Engineer: How does a binder cover exposed hydrophobic side chains while satisfying the polar backbone beside them? That is the problem at this site on a CGNR zinc finger domain-containing protein from Streptomycetaceae.

The target is: MEESELDLDLAVELVNAFTLAGTDGTLTDVRSGADVLRRLEGHELSAELSEDDLPALGKLSAELAPVFAAGTVAEAVSVLDPLLRDAVVPARLVEDAEGSGVARWGWGRDQQGMDAMRTRLLAALAAHLVRHGTKRTGVCRADPCRCVFVDRSRARTRRYCCDRCNDRAAATAYRRRQD

The starting 72-residue minibinder is: SREKEYKKLLLKRVKYYLEQGYIELAYNFYKFNGGSGELLDMLKKALEAEEKGEDVKESVKKIIEIIEEELK

Here is the predicted structure of the unmutated complex.
């Protein structure tokens, strides 16, 4: 998975860490900032996070969530562009790995902590929007879940954040037809 | 019911954030997870007061008391 795709996955996990339903659509009783931090583990940008970052993480989550909810490119641009203008420092042009012969844009390389995370996640969302429009980003339709997702399927018809929410919605629809 | 369970969990997390002093986080969390009505307005007013540098301890305490009553 490319670095930008890993950053996009972190954006999804960050938004979903601040929803009531988990990534799998299960309602969760969030008890502490430690639960949020555990959800974000495994990404390099998360390595030095602590509970002191919780307000900043929550703010970033709230800024990113509307991008996934946008129904049109124009709407997504209206949300994302101001955030980019506020956050973005010049990208660095870098060789991907020493001797690889592959160049890439390096976002957030001269920033630390939450500033680096914000810049990289915004850049990943912007890159995704440029490539795919809004067709692959979405919000779960299995009430009451509001988890966000990226649809990587070929058909681009995903309506739910996970299989559990899909199954739950199917069961609800079946019961309504049984009247 | 799932709707009652959802509201209970929503309020518990909002209360948790308020007890930690995270008013902006509490407001954003409540708003984006379907919170509405008078409680949302109270959270917004508390956030605005904090941003102005006003003492918000009593307003936060009142919000917590309302949440606790709802959770009974």
């Amino acid at each position: 998975m490319e670095e930008s795709e890993l950053d996009l996955d972190l954006a999804v996990e960050l938004v979903n860490a601040f929803t009531l339903a988990g990534t799998d659509g299960t309602l969760t009783d969030v008890r502490s900032g430690a639960d949020v931090l555990r959800r974000l583990e495994g990404h390099e940008l998360s390595a030095e996070l602590s509970e002191d970052d919780l307000p900043a993480l929550g703010k970033l989550s709230a800024e990113l969530a509307p991008v996934f909810a946008a129904g049109t490119v124009a709407e997504a641009v209206s949300v994302l562009d101001p955030l980019l203008r506020d956050a973005v420092v010049p990208a660095r042009l870098v060789e991907d790995a020493e001797g690889s012969g592959v160049a890439r844009w390096g976002w957030g390389r001269d920033q630390q902590g939450m500033d680096a995370m914000r810049t990289r996640l915004l850049a990943a969302l912007a890159a995704h929007l440029v490539r795919h429009g809004t067709k692959r980003t979405g919000v779960c339709r299995a009430d009451p879940c509001r988890c966000v997702f990226v649809d990587r399927s070929r058909a681009r018809t995903r309506r739910y954040c996970c299989d559990r929410c899909n199954d739950r919605a199917a069961a609800t629809a079946y019961r309504r037809r049984q009247d | 019911s799932r709707e009652k369970e959802y509201k209970k969990l929503l309020l518990k997390r909002v209360k948790y954030y308020l007890e930690q002093g995270y008013i902006e986080l509490a407001y954003n969390f409540y708003k984006f997870n379907g919170g509405s009505g008078e409680l949302l307005d109270m959270l917004k007013k508390a956030l605005e007061a904090e941003e102005k540098g006003e003492d918000v301890k009593e307003s936060v305490k009142k919000i917590i008391e309302i949440i606790e009553e709802e959770l009974k």

Analyst: The binder approaches it with its first two helices. Every structure and binding effect discussed here is computed, not measured.

Engineer: Following L25H, how does binding compare with the start?

Analyst: It is predicted to be worse. Binder Leu25, in helix 2, rests against target Phe18, Leu54 and Gly58. Polar histidine probably suits that greasy patch poorly, though the mutant has no reliable pose to inspect.

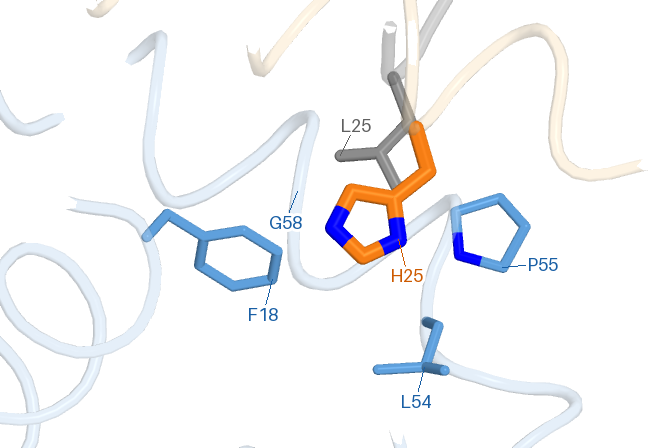
L25H, with the old side chain gray, the new one orange, and target Phe18, Leu54 and Gly58 blue. In every panel, a dashed line is a polar contact in that particular model; a bond that most other predictions lack is treated as absent in the text.

Engineer: Tell me what Y17F with N33L does to affinity.

Analyst: It lowers predicted affinity. Binder Tyr17 contacts target Phe18, while binder Asn33 hydrogen-bonds to the target backbone at Phe18 and Leu20. Leucine cannot make those bonds, but the mutant's placement is uncertain and neither replacement is isolated.

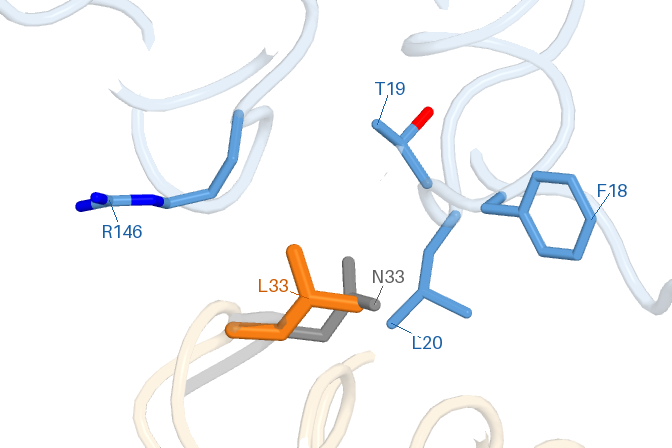
N33L beside target Phe18, Thr19 and Leu20.

Engineer: Is L10V with Y22K neutral for binding?

Analyst: No, it is computed to be detrimental. Binder Leu10 meets target Leu20, and the binder's loop residue Tyr22 meets target Pro55. Either replacement could reduce nonpolar contact, but no dependable pose confirms that.

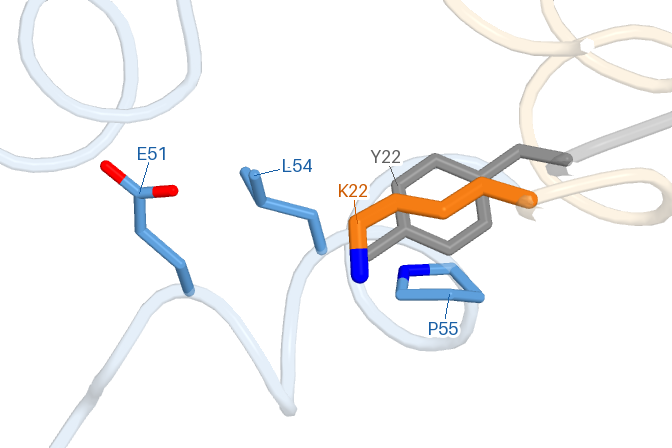
Y22K near target Glu51, Leu54 and Pro55.

Engineer: Would Y6R with Y22F be a stronger or weaker candidate?

Analyst: Neither; it seems equivalent in the predictions, so the start remains the current lead. Binder Arg6 keeps tyrosine's contacts with target Leu20 and Pro144, trading Leu27 for a bond to Leu20's backbone. Binder Phe22 retains target Pro55 and adds Leu54, suggesting the hydroxyl is dispensable.

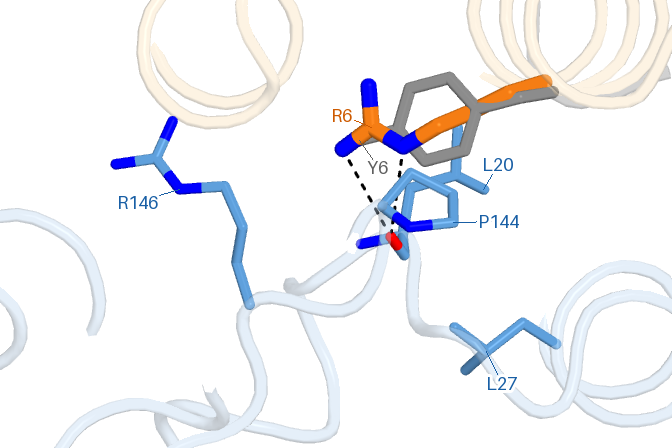
Y6R among target Leu20, Leu27 and Pro144.

Engineer: Imagine a mutant differing only by R13Q. How would its affinity compare?

Analyst: Predicted affinity is far higher, making this the current lead. In binder helix 1, Arg13 hydrogen-bonds to the backbone of target Ala17. Glutamine bonds to the backbone of target Arg31 instead, while staying against Val30. A shorter, neutral amide plausibly sits more comfortably beside that positively charged target arginine.

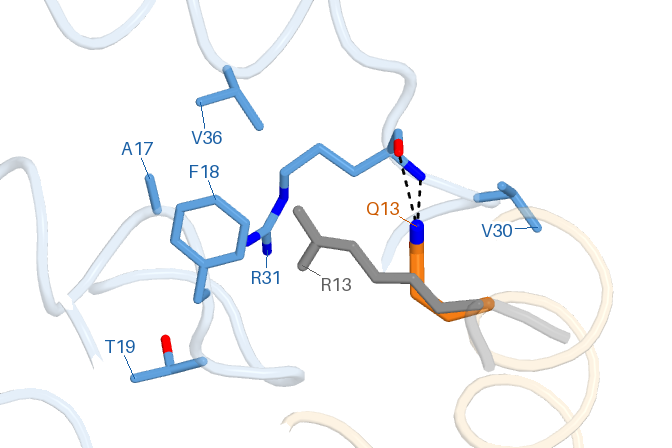
R13Q with target Ala17, Val30 and Arg31.

Engineer: After adding K12I and F32Q, how does binding compare?

Analyst: It is predicted to be better, and both carry forward. Binder position 12 only grazes target Val30 either way. In binder helix 2, Phe32 leans on target Thr19 and Ala65, whereas Gln32 hydrogen-bonds to target Thr19, Ser61 and the backbone of Val15, Phe18 and Ala62. Satisfying those polar groups may help, although K12I could contribute too.

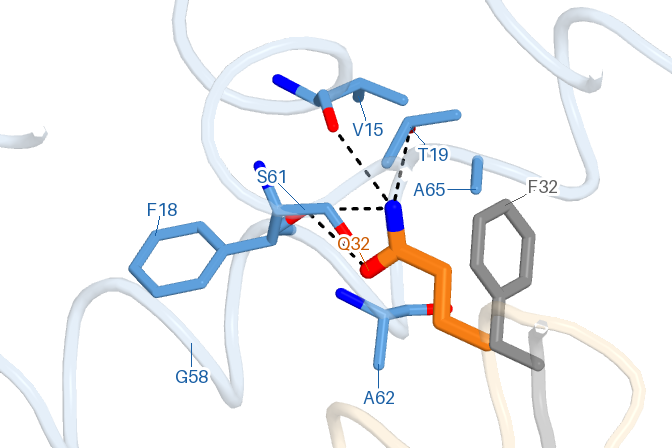
F32Q amid target Val15, Phe18, Thr19, Ser61 and Ala62.

Engineer: What does Q32K do to affinity?

Analyst: It lowers the computed affinity. Lysine keeps the bonds to target Val15, Phe18 and Thr19 but loses those to Ser61 and Ala62, along with the Ala65 contact. Unlike an amide, its charged tip cannot accept hydrogen bonds, and it may be costly to bury.

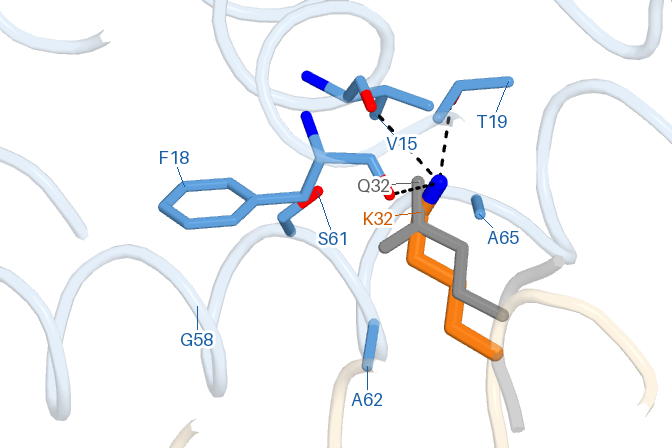
Q32K facing target Thr19, Ser61 and Ala62.

Engineer: Is R2S with Q32I a neutral change?

Analyst: No, it is predicted to be highly detrimental. Binder Ile32 forfeits glutamine's hydrogen bonds and merely brushes the pocket. Binder Ser2 escapes the like charge of target Arg168 but loses arginine's bond to the backbone of target Thr23. The poorly engaged pocket is a plausible cause, though the effects are not separated.

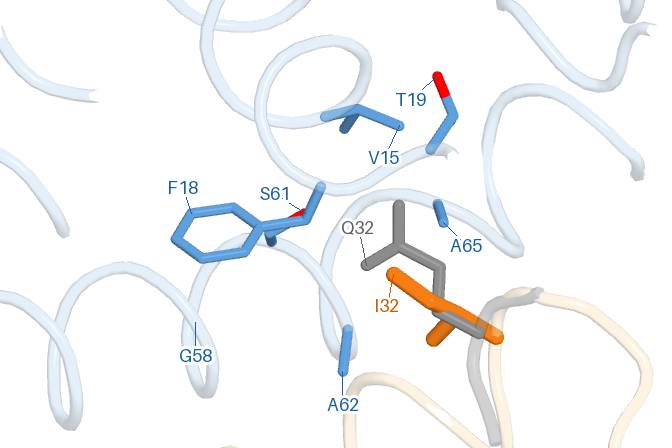
Q32I near target Phe18, Ser61 and Ala62.

Engineer: Would Y6L with Q32Y bind more strongly or more weakly?

Analyst: Much more weakly, the predictions suggest. Binder Tyr32 still bonds to target Thr19 but loses glutamine's other hydrogen bonds, and binder Leu6 exchanges target Leu20 for Leu27. Binder Asn28 also leaves target Lys59 and Ala62, so helix 2 may sit less snugly.

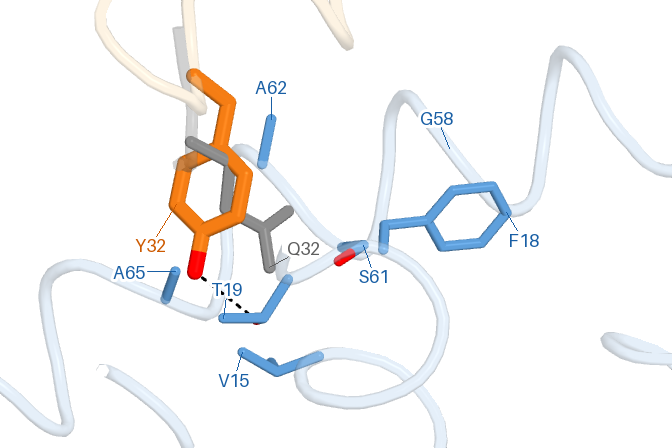
Q32Y beside target Phe18, Thr19 and Ala65.

Engineer: Suppose only L10R changes. How does affinity compare with the current lead's?

Analyst: Predicted affinity is roughly unchanged, and leucine stays. Both side chains reach target Leu20 from helix 1, so arginine's hydrocarbon stem can probably stand in for leucine.

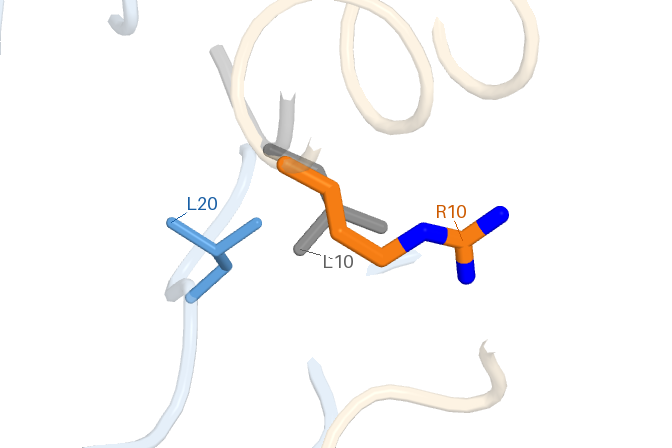
L10R next to target Leu20.

Engineer: Following R2E and Y16Q, how does the binder compare?

Analyst: It is expected to bind comparably, and neither is kept. Binder Glu2 removes the like-charge pairing with target Arg168 but gives up the bond to Thr23. Binder Tyr16 lies against target Val30 and Ser32, while glutamine just skims Val30. Gains and losses may cancel, or these contacts may matter little.

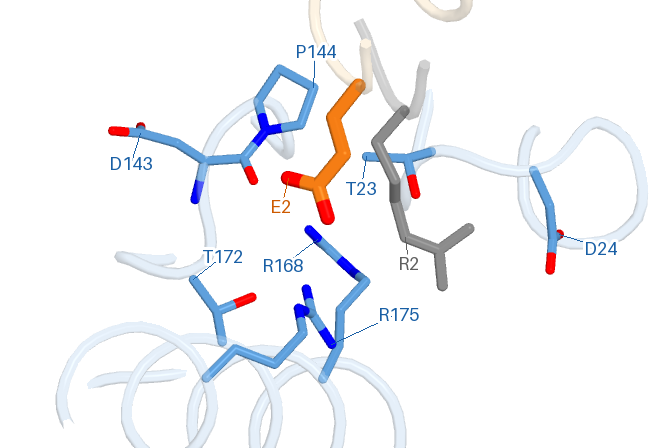
R2E with target Thr23, Asp143, Pro144 and Arg168.

Engineer: Tell me how L9Y with N33K affects affinity.

Analyst: Predicted affinity drops sharply. In the current lead, binder Leu9 touches target Leu20 and binder Asn33 bonds to the target backbone there. The mutant cannot be placed reliably, so the cause is unclear. Both mutants lacking Asn33 fare worse, hinting that its amide matters, but each carries another replacement.

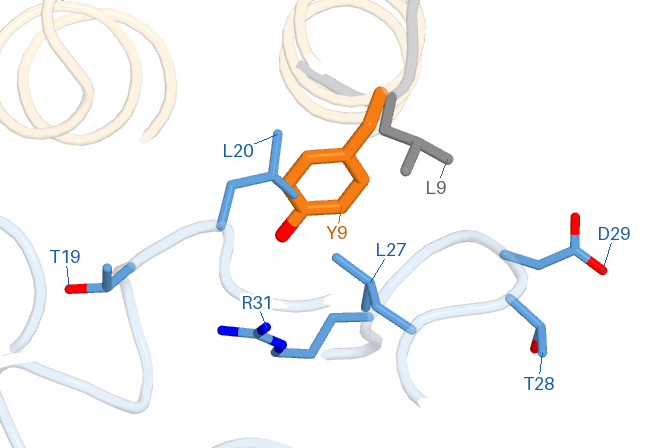
L9Y laid onto the earlier design's pose, near target Leu20, Leu27 and Thr28.

Engineer: Is E24W with F29I neutral?

Analyst: No, it is very damaging to modelled binding. Binder Trp24 engages target Pro55 and Lys59, which glutamate hardly reaches, and bonds to Pro55's backbone. But binder Phe29 spans target Phe18 and Leu20, while isoleucine reaches only Phe18. Binder Tyr22 also loses target Pro55, and binder Gln32 its bond to target Phe18. These losses apparently outweigh the gains.

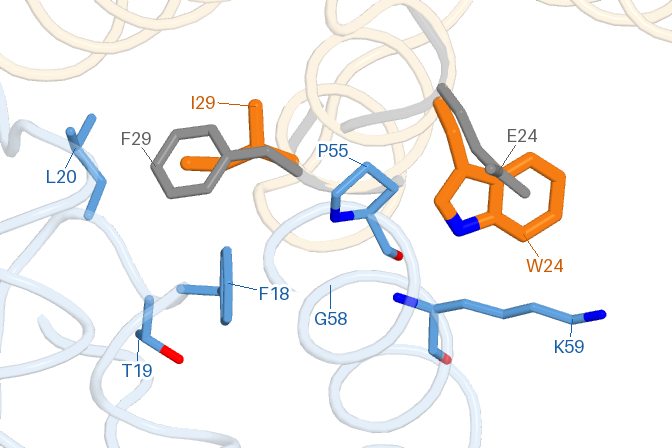
E24W and F29I with target Phe18, Leu20, Pro55 and Lys59.

Engineer: Would L25F with F29R make a stronger or weaker candidate?

Analyst: Far weaker, by prediction, and the binder sits differently. Its Phe25 lies on target Ala65, Pro66 and Ala69, away from leucine's partners Phe18 and Leu54. Its Arg29 bonds to target Phe18's backbone instead of covering Phe18 and Leu20. The original hydrophobic pair probably helps position helix 2.

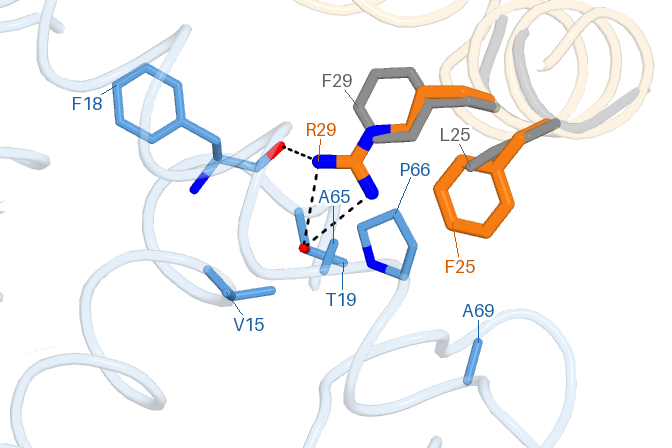
L25F and F29R, with the old binder laid onto the new pose, near target Phe18, Ala65, Pro66 and Ala69.

Engineer: Imagine the current lead with L9E and Q32W. How would affinity compare?

Analyst: Predicted affinity is higher, and both are kept. Binder Glu9 touches target Leu20 as leucine does. Binder Trp32 retains only the hydrogen bond to target Thr19, but nestles against Val15, Thr19, Ala65, Ala69 and Val148. Binder Glu24 also gains a salt bridge to target Lys59. The indole reaches nonpolar surface that phenylalanine and tyrosine miss, which may repay the lost bonds, though Glu9's share is unknown.

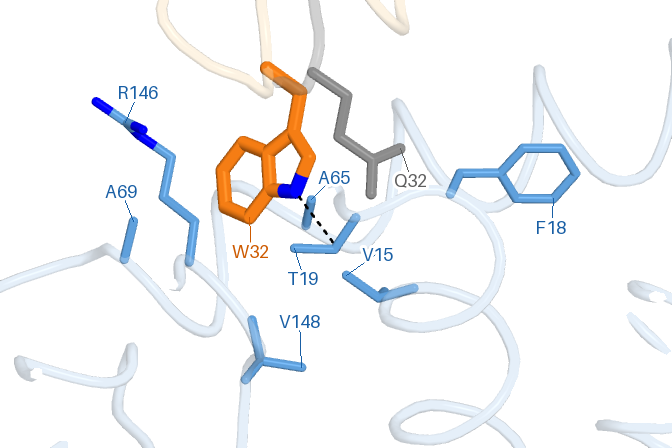
Q32W among target Val15, Thr19, Ala65, Ala69 and Val148.

Engineer: Which design is best overall?

Analyst: The one carrying L9E, K12I, R13Q and F32W relative to the start. It is predicted to bind far better, with a confidently modelled interface.

Its sequence is: SREKEYKKELLIQVKYYLEQGYIELAYNFYKWNGGSGELLDMLKKALEAEEKGEDVKESVKKIIEIIEEELK

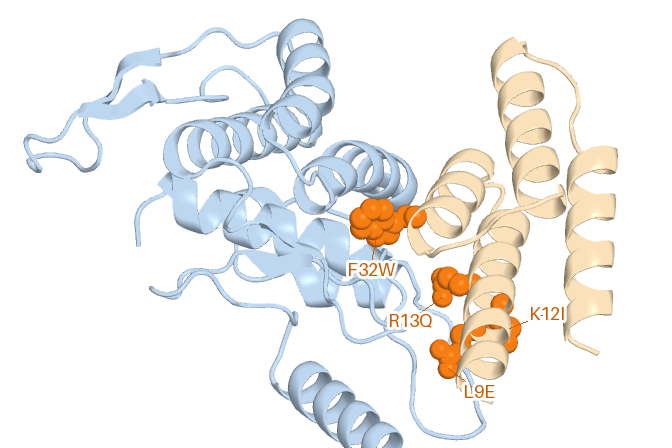
The final complex, with the target pale blue, the binder pale orange, and side chains differing from the start as orange spheres.

Engineer: What does this target want from a binder?

Analyst: The predictions favor hydrophobic cover for target Phe18, Leu20 and Leu54, supplied by binder Leu25 and Phe29, together with neutral amides at binder positions 13 and 33 that bond to the target backbone. At binder position 32, they favor tryptophan's broad contact or glutamine's hydrogen-bond network. Binder positions 6, 10, 16 and 22 appear to tolerate some change.

They disfavor histidine at binder position 25 and lysine in place of Gln32. Less certainly, since the evidence comes from paired replacements, they argue against isoleucine or tyrosine at 32, and against giving up the binder's Phe29 ring or Asn33 amide.